Client: Which surface of limonene-1,2-epoxide hydrolase, from Actinomycetes, does this antibody Fv cover?

Target: MSIDNERVVRDFLGAMGPTPADIGAAVDRFLTEDCVWENPGSPVCRGREQIMALMPPAFAQLVVRFRSVAVTGDTVLVERVEDMLRTDGTPIAANLKVAAAFELRDGRISAWRDYFDITRLISESEDTAG

Starting design: VH: QVQLQESGPGLVKPSETLSLTCTVSGFSVSESWIHWVRQAPGKGLEWLGVINYADYKYYNTPFTSRLTISVDTSKNQFSLKLSSVTAADTAVYYCARYKFTVLDHWGQGTLVTVSS VL: EIVLTQSPDFQSVTPKEKVTITCRASQSVNNAWHWYQQKPDQSPKLLIKHLSYRESGIPSRFSGSGSGTDFTLTINSLEAEDAATYYCQQTYDLLPTFGQGTKLEIK

Computed backbone of the complex, before any changes:
Amino acid sequence: MSIDNERVVRDFLGAMGPTPADIGAAVDRFLTEDCVWENPGSPVCRGREQIMALMPPAFAQLVVRFRSVAVTGDTVLVERVEDMLRTDGTPIAANLKVAAAFELRDGRISAWRDYFDITRLISESEDTAG
Amino acid sequence: QVQLQESGPGLVKPSETLSLTCTVSGFSVSESWIHWVRQAPGKGLEWLGVINYADYKYYNTPFTSRLTISVDTSKNQFSLKLSSVTAADTAVYYCARYKFTVLDHWGQGTLVTVSS
Amino acid sequence: EIVLTQSPDFQSVTPKEKVTITCRASQSVNNAWHWYQQKPDQSPKLLIKHLSYRESGIPSRFSGSGSGTDFTLTINSLEAEDAATYYCQQTYDLLPTFGQGTKLEIK
């Protein structure tokens, strides 16, 4: 049975939550041990341990609305809109437009590169002061 | 509003342990990480390590055997211990709030002198 | 470790001049690049974040630019209060690093 790389990526993003433990399980299941994560809100993470450690501490759930998905070889390109939610369901960020590239190896994600406007994330998080 | 305050003894003897606290207020500890940075007199900034509210921590490589960073979320306090100090550890020690890769608020700093 | 090398180490400057401070990274670091200002006997203050965004309250005479390995802090029409030491920082890597600092003094 051949591996459907698009399905792997969709399933990974759909498995991110609703608890931090569920995010950990998704990372363990869908990412290679040496996966490289590049995200404007975090340092480059190399391997699943760093990926888990450097996610925002309050982050519990990713809710994804796919716009376009394309596959070329072992790469899946995704255009999506997402909400990053806390455990209590309140947003860390809402309606964030994200473009991404996922590289896959043997049915697991080996690279995850997100592209988005970091000022959206910074300004929304600062509104929680006081 | 956002405040960080370092505190600890100003003088530490060689070979002993340097202990500092960083007390924070005006922001959610659960959504922020605290970095420790030091600055020897007349020198530049040296990054020591980071900790978050859930006790995840990462240390700069030269300090991994001597440095311990910890958090007490009930007191909004972060702590740093550096063992086996020498004169080379004389510095102003800062704690700073980290959000989305930037250190946007810094404490005032506290000078620690290592001397007999 | 990503090494950041600033230039110059020191510069004596005249008010109202344009001042340029450069910083070179030992490898490409995308836009995870920040600048801090430190006045004598004070803690560092965030000046420019994520390459080119001024922190709230920072005057518009400060700007940041660059790409790849070469980054620049520019101060248009320097003021006397800008006498300080300036540090670049990358946070692309898990181990953040600072440049060695550039000290500006007013003539």

Consultant: It covers a short helix, the loops on either side, and a stretch near the target's C-terminus. All structures and binding changes here are computed predictions, not experimental observations. Binder residues carry VH or VL, the rest belong to the target, and numbering is sequential along each chain. Each variant is compared with the reference, the best design up to that point.

Client: What happens with VH p.Lys99Tyr and VL p.Thr91Ser?

Consultant: The variant is inferior by the score, so the start remains the reference. In CDR-H3, VH Lys99 lies against Ser125 and hydrogen-bonds to its side chain and backbone. The tyrosine bonds to the Leu121 backbone instead, and the binder shifts. Either residue at VL 91 only grazes Pro43. Losing the hold on Ser125 may matter, but the two mutations aren't separated.

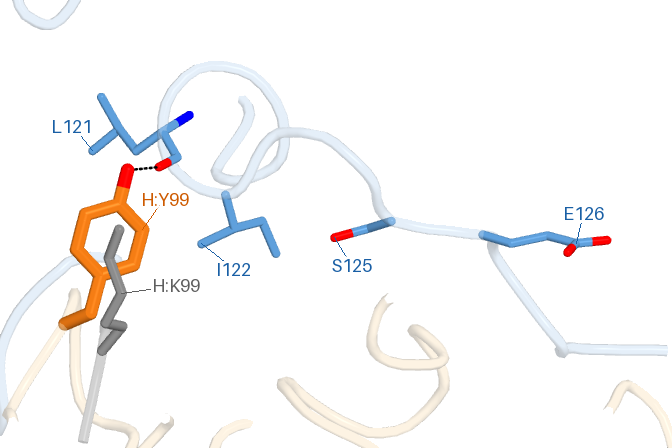
VH p.Lys99Tyr is shown with the old side chain gray, the new one orange, and target Leu121, Ile122, Ser125 and Glu126 blue. Here and below, any dashes link polar atoms that lie close in one sampled model; the description keeps to bonds found in a majority of the models.

Client: And VH p.Ser30Asp with VL p.Tyr92Ile?

Consultant: That is far inferior by the score and is dropped. VH Ser30 only brushes Pro57 and Ala58, whereas VL Tyr92, in CDR-L3, hydrogen-bonds to Glu38, rests on Val44 and pairs with its backbone. A branched isoleucine may be a poor substitute for that ring, but the variant has no reliable placement from which to read new contacts.

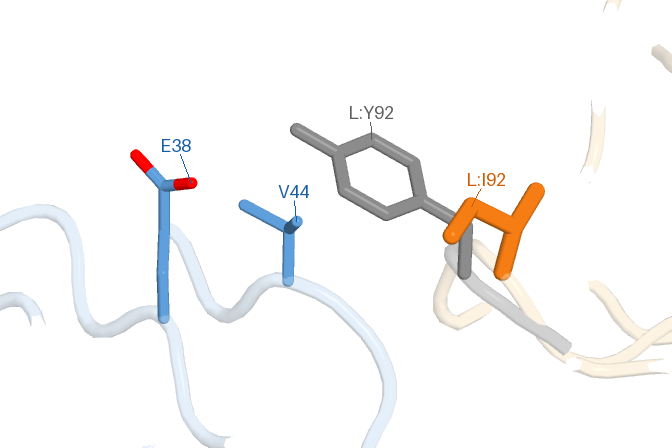
VL p.Tyr92Ile is shown with target Glu38 and Val44.

Client: What about VH p.Ser32Val and VH p.Trp33Gln in CDR-H1?

Consultant: This pair is superior by the score and becomes the reference. VH Trp33 lies across Ala53, Leu54 and Pro57; glutamine keeps the Leu54 contact and adds a hydrogen bond to its backbone. VH 32 goes from no lasting contact to grazing Pro57. Nearby, VH Asn52 gains bonds to the Met52 and Met55 backbones, although VL Tyr92 loses Glu38. A slimmer amide plausibly suits the exposed backbone at this helix end, and the valine may help shape the loop.

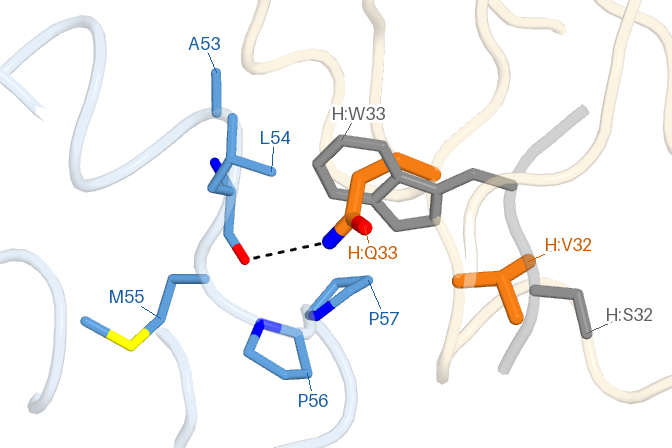
VH p.Trp33Gln and VH p.Ser32Val appear beside target Ala53 through Pro57.

Client: How do VH p.Tyr58Arg and VL p.Asp93Ser fare?

Consultant: They are inferior by the score, so neither stays. VH Tyr58, in CDR-H2, touches and hydrogen-bonds to Gln50, while arginine finds no stable partner. VL Asp93 forms a salt bridge with Arg46, while serine merely skims Pro43. The binder moves, and VH Gln33 loses Leu54. Either lost anchor could be responsible.

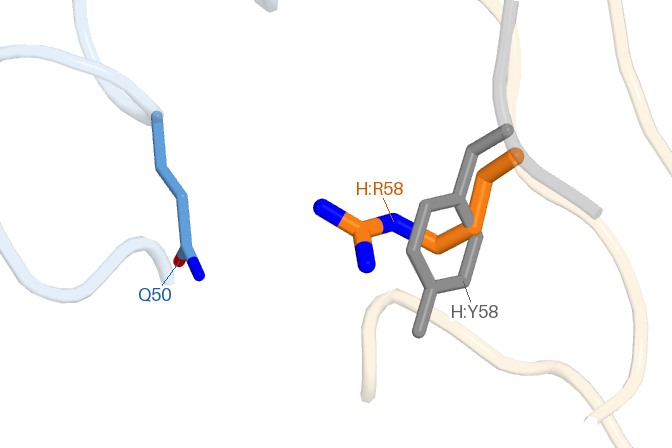
VH p.Tyr58Arg is shown with target Gln50, with the old binder overlaid on the new pose.

Client: What of VH p.Lys57Gly with VL p.Leu94Tyr?

Consultant: By the score it is about level, and the reference stands. VH 57 scarcely reaches Glu49 and Ala53 either way. At VL 94, tyrosine keeps leucine's contact with Gln50 but loses Leu54 and a backbone bond with Val44. New bonds from VH Gln33 to the Ala53 and Met55 backbones may compensate.

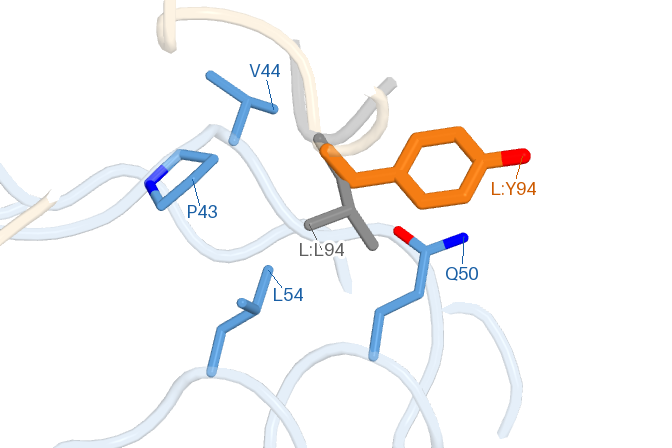
VL p.Leu94Tyr appears with target Pro43, Val44, Gln50 and Leu54.

Client: And VH p.Ser30Asn with VH p.Tyr56Ser?

Consultant: The result is inferior by the score and is set aside. VH 30 retains its backbone bond with Ala58 but no longer nestles against it. The VH Tyr56 ring covers Met52 and Ala53, which serine hardly reaches. Uncovering that nonpolar patch is a plausible cost, though either mutation may contribute.

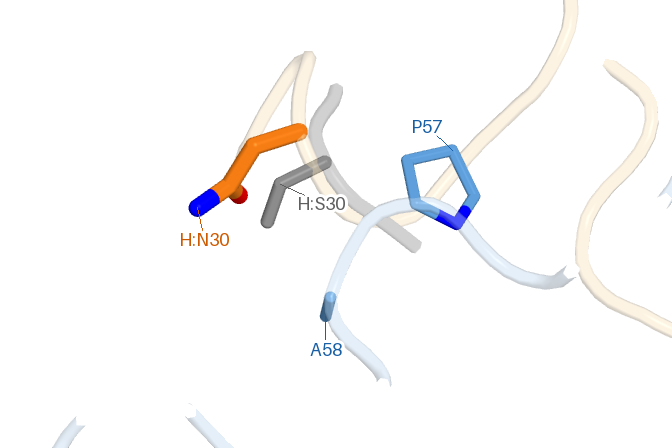
VH p.Ser30Asn is shown beside target Pro57 and Ala58.

Client: What do VH p.Tyr56Asn and VH p.Phe100Arg do?

Consultant: They are roughly equal to the reference by the score and aren't adopted. VH Asn56 gives up Ala53 but still reaches Met52. VH 100 trades phenylalanine's contact with Ser125 for arginine's packing and backbone bond at Leu121. A long chain with a polar tip apparently can stand in for the ring.

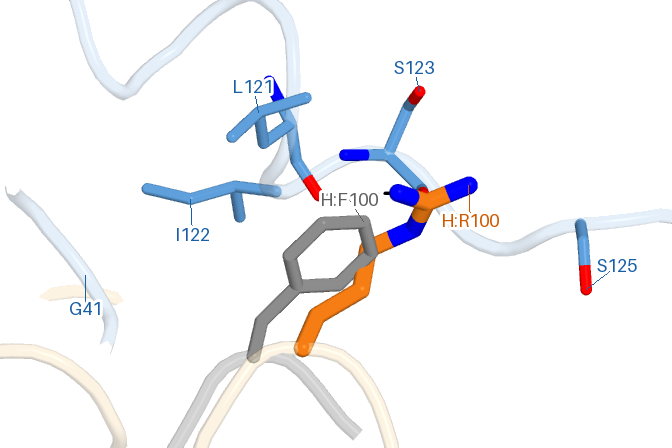
VH p.Phe100Arg appears with target Gly41, Leu121, Ile122, Ser123 and Ser125.

Client: How about VH p.Tyr58Asp and VL p.Thr91Ser?

Consultant: By the score this is far inferior, so the reference holds. The contacts don't explain such a drop: aspartate still touches and bonds to Gln50, and VL Ser91 only adds a faint touch on Ser42 to the one on Pro43. A negative charge near Glu49 might be unfavorable, but that is conjecture.

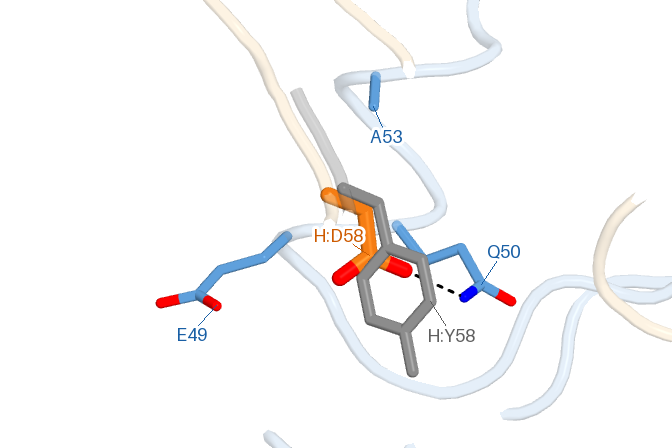
VH p.Tyr58Asp is shown with target Glu49, Gln50 and Ala53.

Client: What if VH p.Lys99Tyr comes with VH p.Phe100Arg?

Consultant: The score is essentially unchanged, and the reference stays. VH Lys99 bonds to the Ser125 backbone and pairs with Asp127, whereas tyrosine holds nothing consistently. VH 100 again moves from Ser125 to the Leu121 backbone. The lysine therefore seems dispensable in this setting, so it can't simply be blamed for the first variant's result.

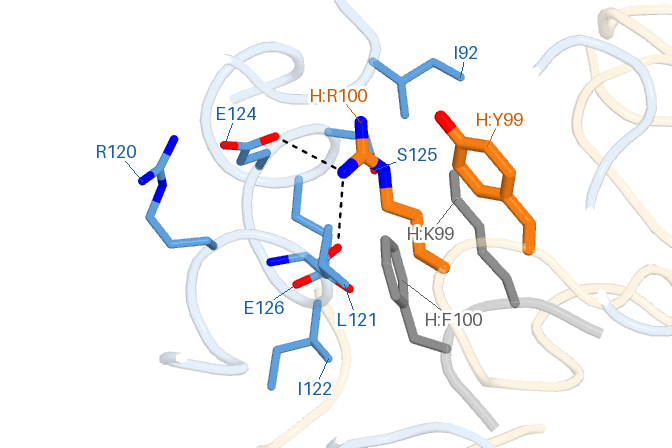
VH p.Phe100Arg and VH p.Lys99Tyr appear with target residues including Leu121, Ile122, Glu124 and Ser125.

Client: And VH p.Tyr98Trp with VL p.Ala32Asn?

Consultant: That variant is superior by the score, and both mutations carry forward. VH Tyr98 contacts Pro43 and Leu54; tryptophan keeps only Pro43. In CDR-L1, where alanine has no regular partner, VL Asn32 meets Gly41 and hydrogen-bonds to the Ser42 backbone. VH Gln33 adds bonds to the Ala53 and Met55 backbones, though VL Asp93 loses its salt bridge. Another amide facing exposed backbone may be the benefit, but the credit belongs to the pair.

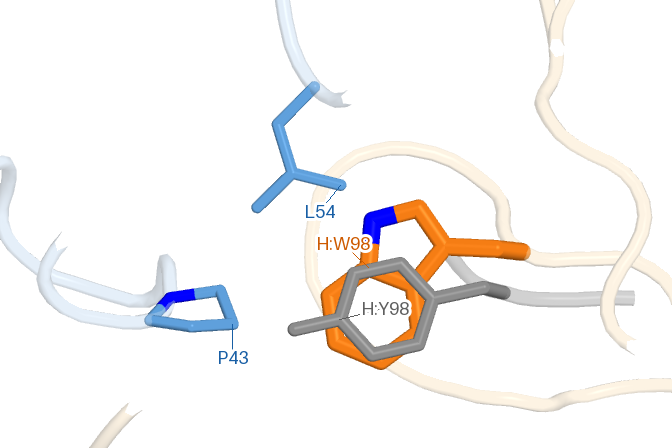
VH p.Tyr98Trp is shown with target Pro43 and Leu54.

Client: What comes of VH p.Ser30Lys and VL p.Glu55Phe?

Consultant: They about tie with the reference by the score and aren't kept. VH 30 bonds to Ala58 backbone to backbone, which lysine does just as serine does. Neither glutamate nor phenylalanine at VL 55, in CDR-L2, steadily engages the target.

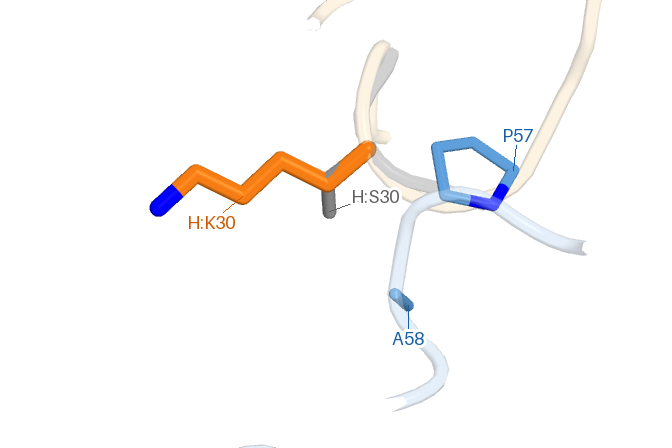
VH p.Ser30Lys appears beside target Pro57 and Ala58.

Client: And VH p.Ser30Lys with VH p.Thr101Arg?

Consultant: This is superior by the score and becomes the reference. VH Thr101 rests on Gly41 and Leu121. Arginine stretches along Gly41 and Ser42 and hydrogen-bonds to Asn39 and the Pro40 backbone, while VH Phe100 settles onto Ile122, Ser123 and Glu124. VH Lys30 just keeps the Ala58 bond, as in the preceding tie, so arginine's reach and hydrogen-bond donors are the likelier cause.

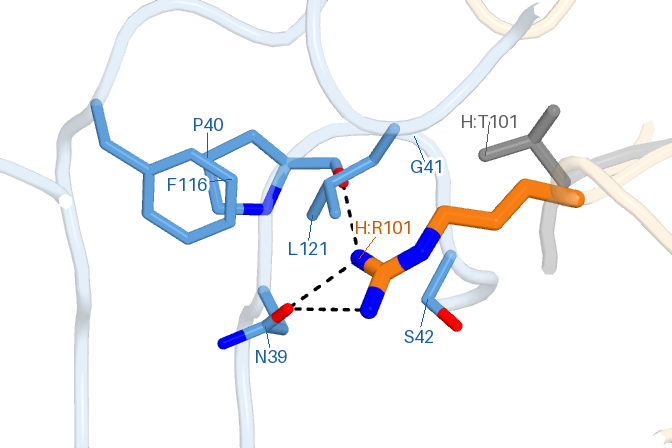
VH p.Thr101Arg is shown with target Asn39 through Ser42, Phe116 and Leu121.

Client: How do VH p.Asn52Val and VL p.Tyr92Ile compare?

Consultant: They are far inferior by the score and are discarded. In the reference, VH Asn52 sits against Pro57 and VL Tyr92 pairs with the Val44 backbone; the variant yields no trustworthy arrangement. Both variants with VL Ile92 end this way, suggesting that it disturbs the loop, although it never appears alone.

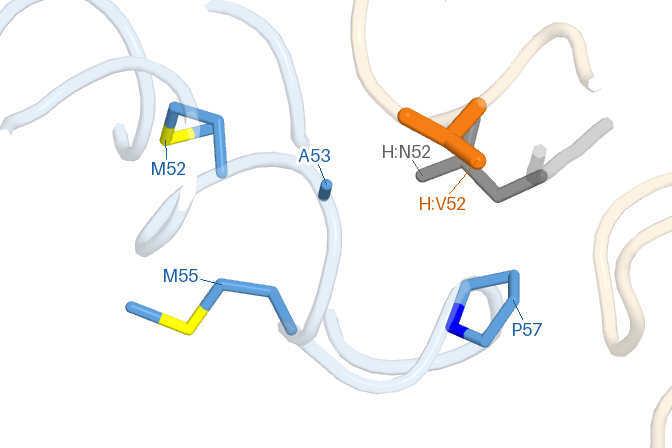
VH p.Asn52Val appears with target Met52, Ala53, Met55 and Pro57.

Client: What about VH p.Phe100Met and VL p.Asp93Trp?

Consultant: The pair is inferior by the score, leaving the reference in place. Methionine keeps Ile122 and swaps Ser123 and Glu124 for Ile118, Leu121 and Ser125. Tryptophan presses on Val44, which aspartate only skims. However, VH Arg101 loses its Asn39 bond, and VL Asn32 loses Gly41 and Ser42. The new nonpolar contacts, and new salt bridges to Asp127, seemingly don't repay a looser hold on that loop.

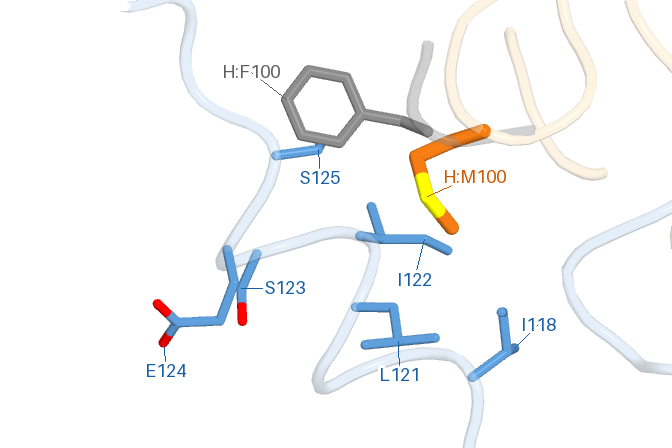
VH p.Phe100Met is shown with target Ile118 and Leu121 through Ser125.

Client: Which design is best overall?

Consultant: The current reference, which is far superior to the start by the score and has a confidently predicted interface. It carries p.Ser30Lys, p.Ser32Val, p.Trp33Gln, p.Tyr98Trp and p.Thr101Arg in VH, and p.Ala32Asn in VL.

Final design: VH: QVQLQESGPGLVKPSETLSLTCTVSGFSVKEVQIHWVRQAPGKGLEWLGVINYADYKYYNTPFTSRLTISVDTSKNQFSLKLSSVTAADTAVYYCARWKFRVLDHWGQGTLVTVSS VL: EIVLTQSPDFQSVTPKEKVTITCRASQSVNNNWHWYQQKPDQSPKLLIKHLSYRESGIPSRFSGSGSGTDFTLTINSLEAEDAATYYCQQTYDLLPTFGQGTKLEIK

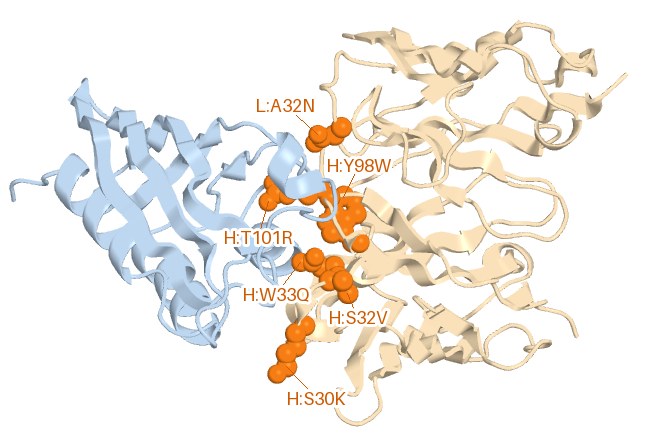
The whole final complex shows the target pale blue, the binder pale orange, and side chains that differ from the start as orange spheres.

Client: So what does this target want from a binder?

Consultant: The predictions favor side chains that hydrogen-bond to its exposed backbone: glutamine at VH 33 for Ala53 through Met55, and arginine at VH 101 with asparagine at VL 32 for the loop from Asn39 to Ser42. Around these, they favor tryptophan at VH 98 on Pro43, tyrosine at VH 58 on Gln50, and enough length at VH 56 to reach Met52. VH 30 accepts serine or lysine, and VH 100 appears to tolerate arginine in place of phenylalanine.

They disfavor isoleucine at VL 92, arginine or aspartate at VH 58, and added packing that costs the bonds to the Asn39 to Ser42 loop. Because the mutations come in pairs, each preference for a single position remains an inference.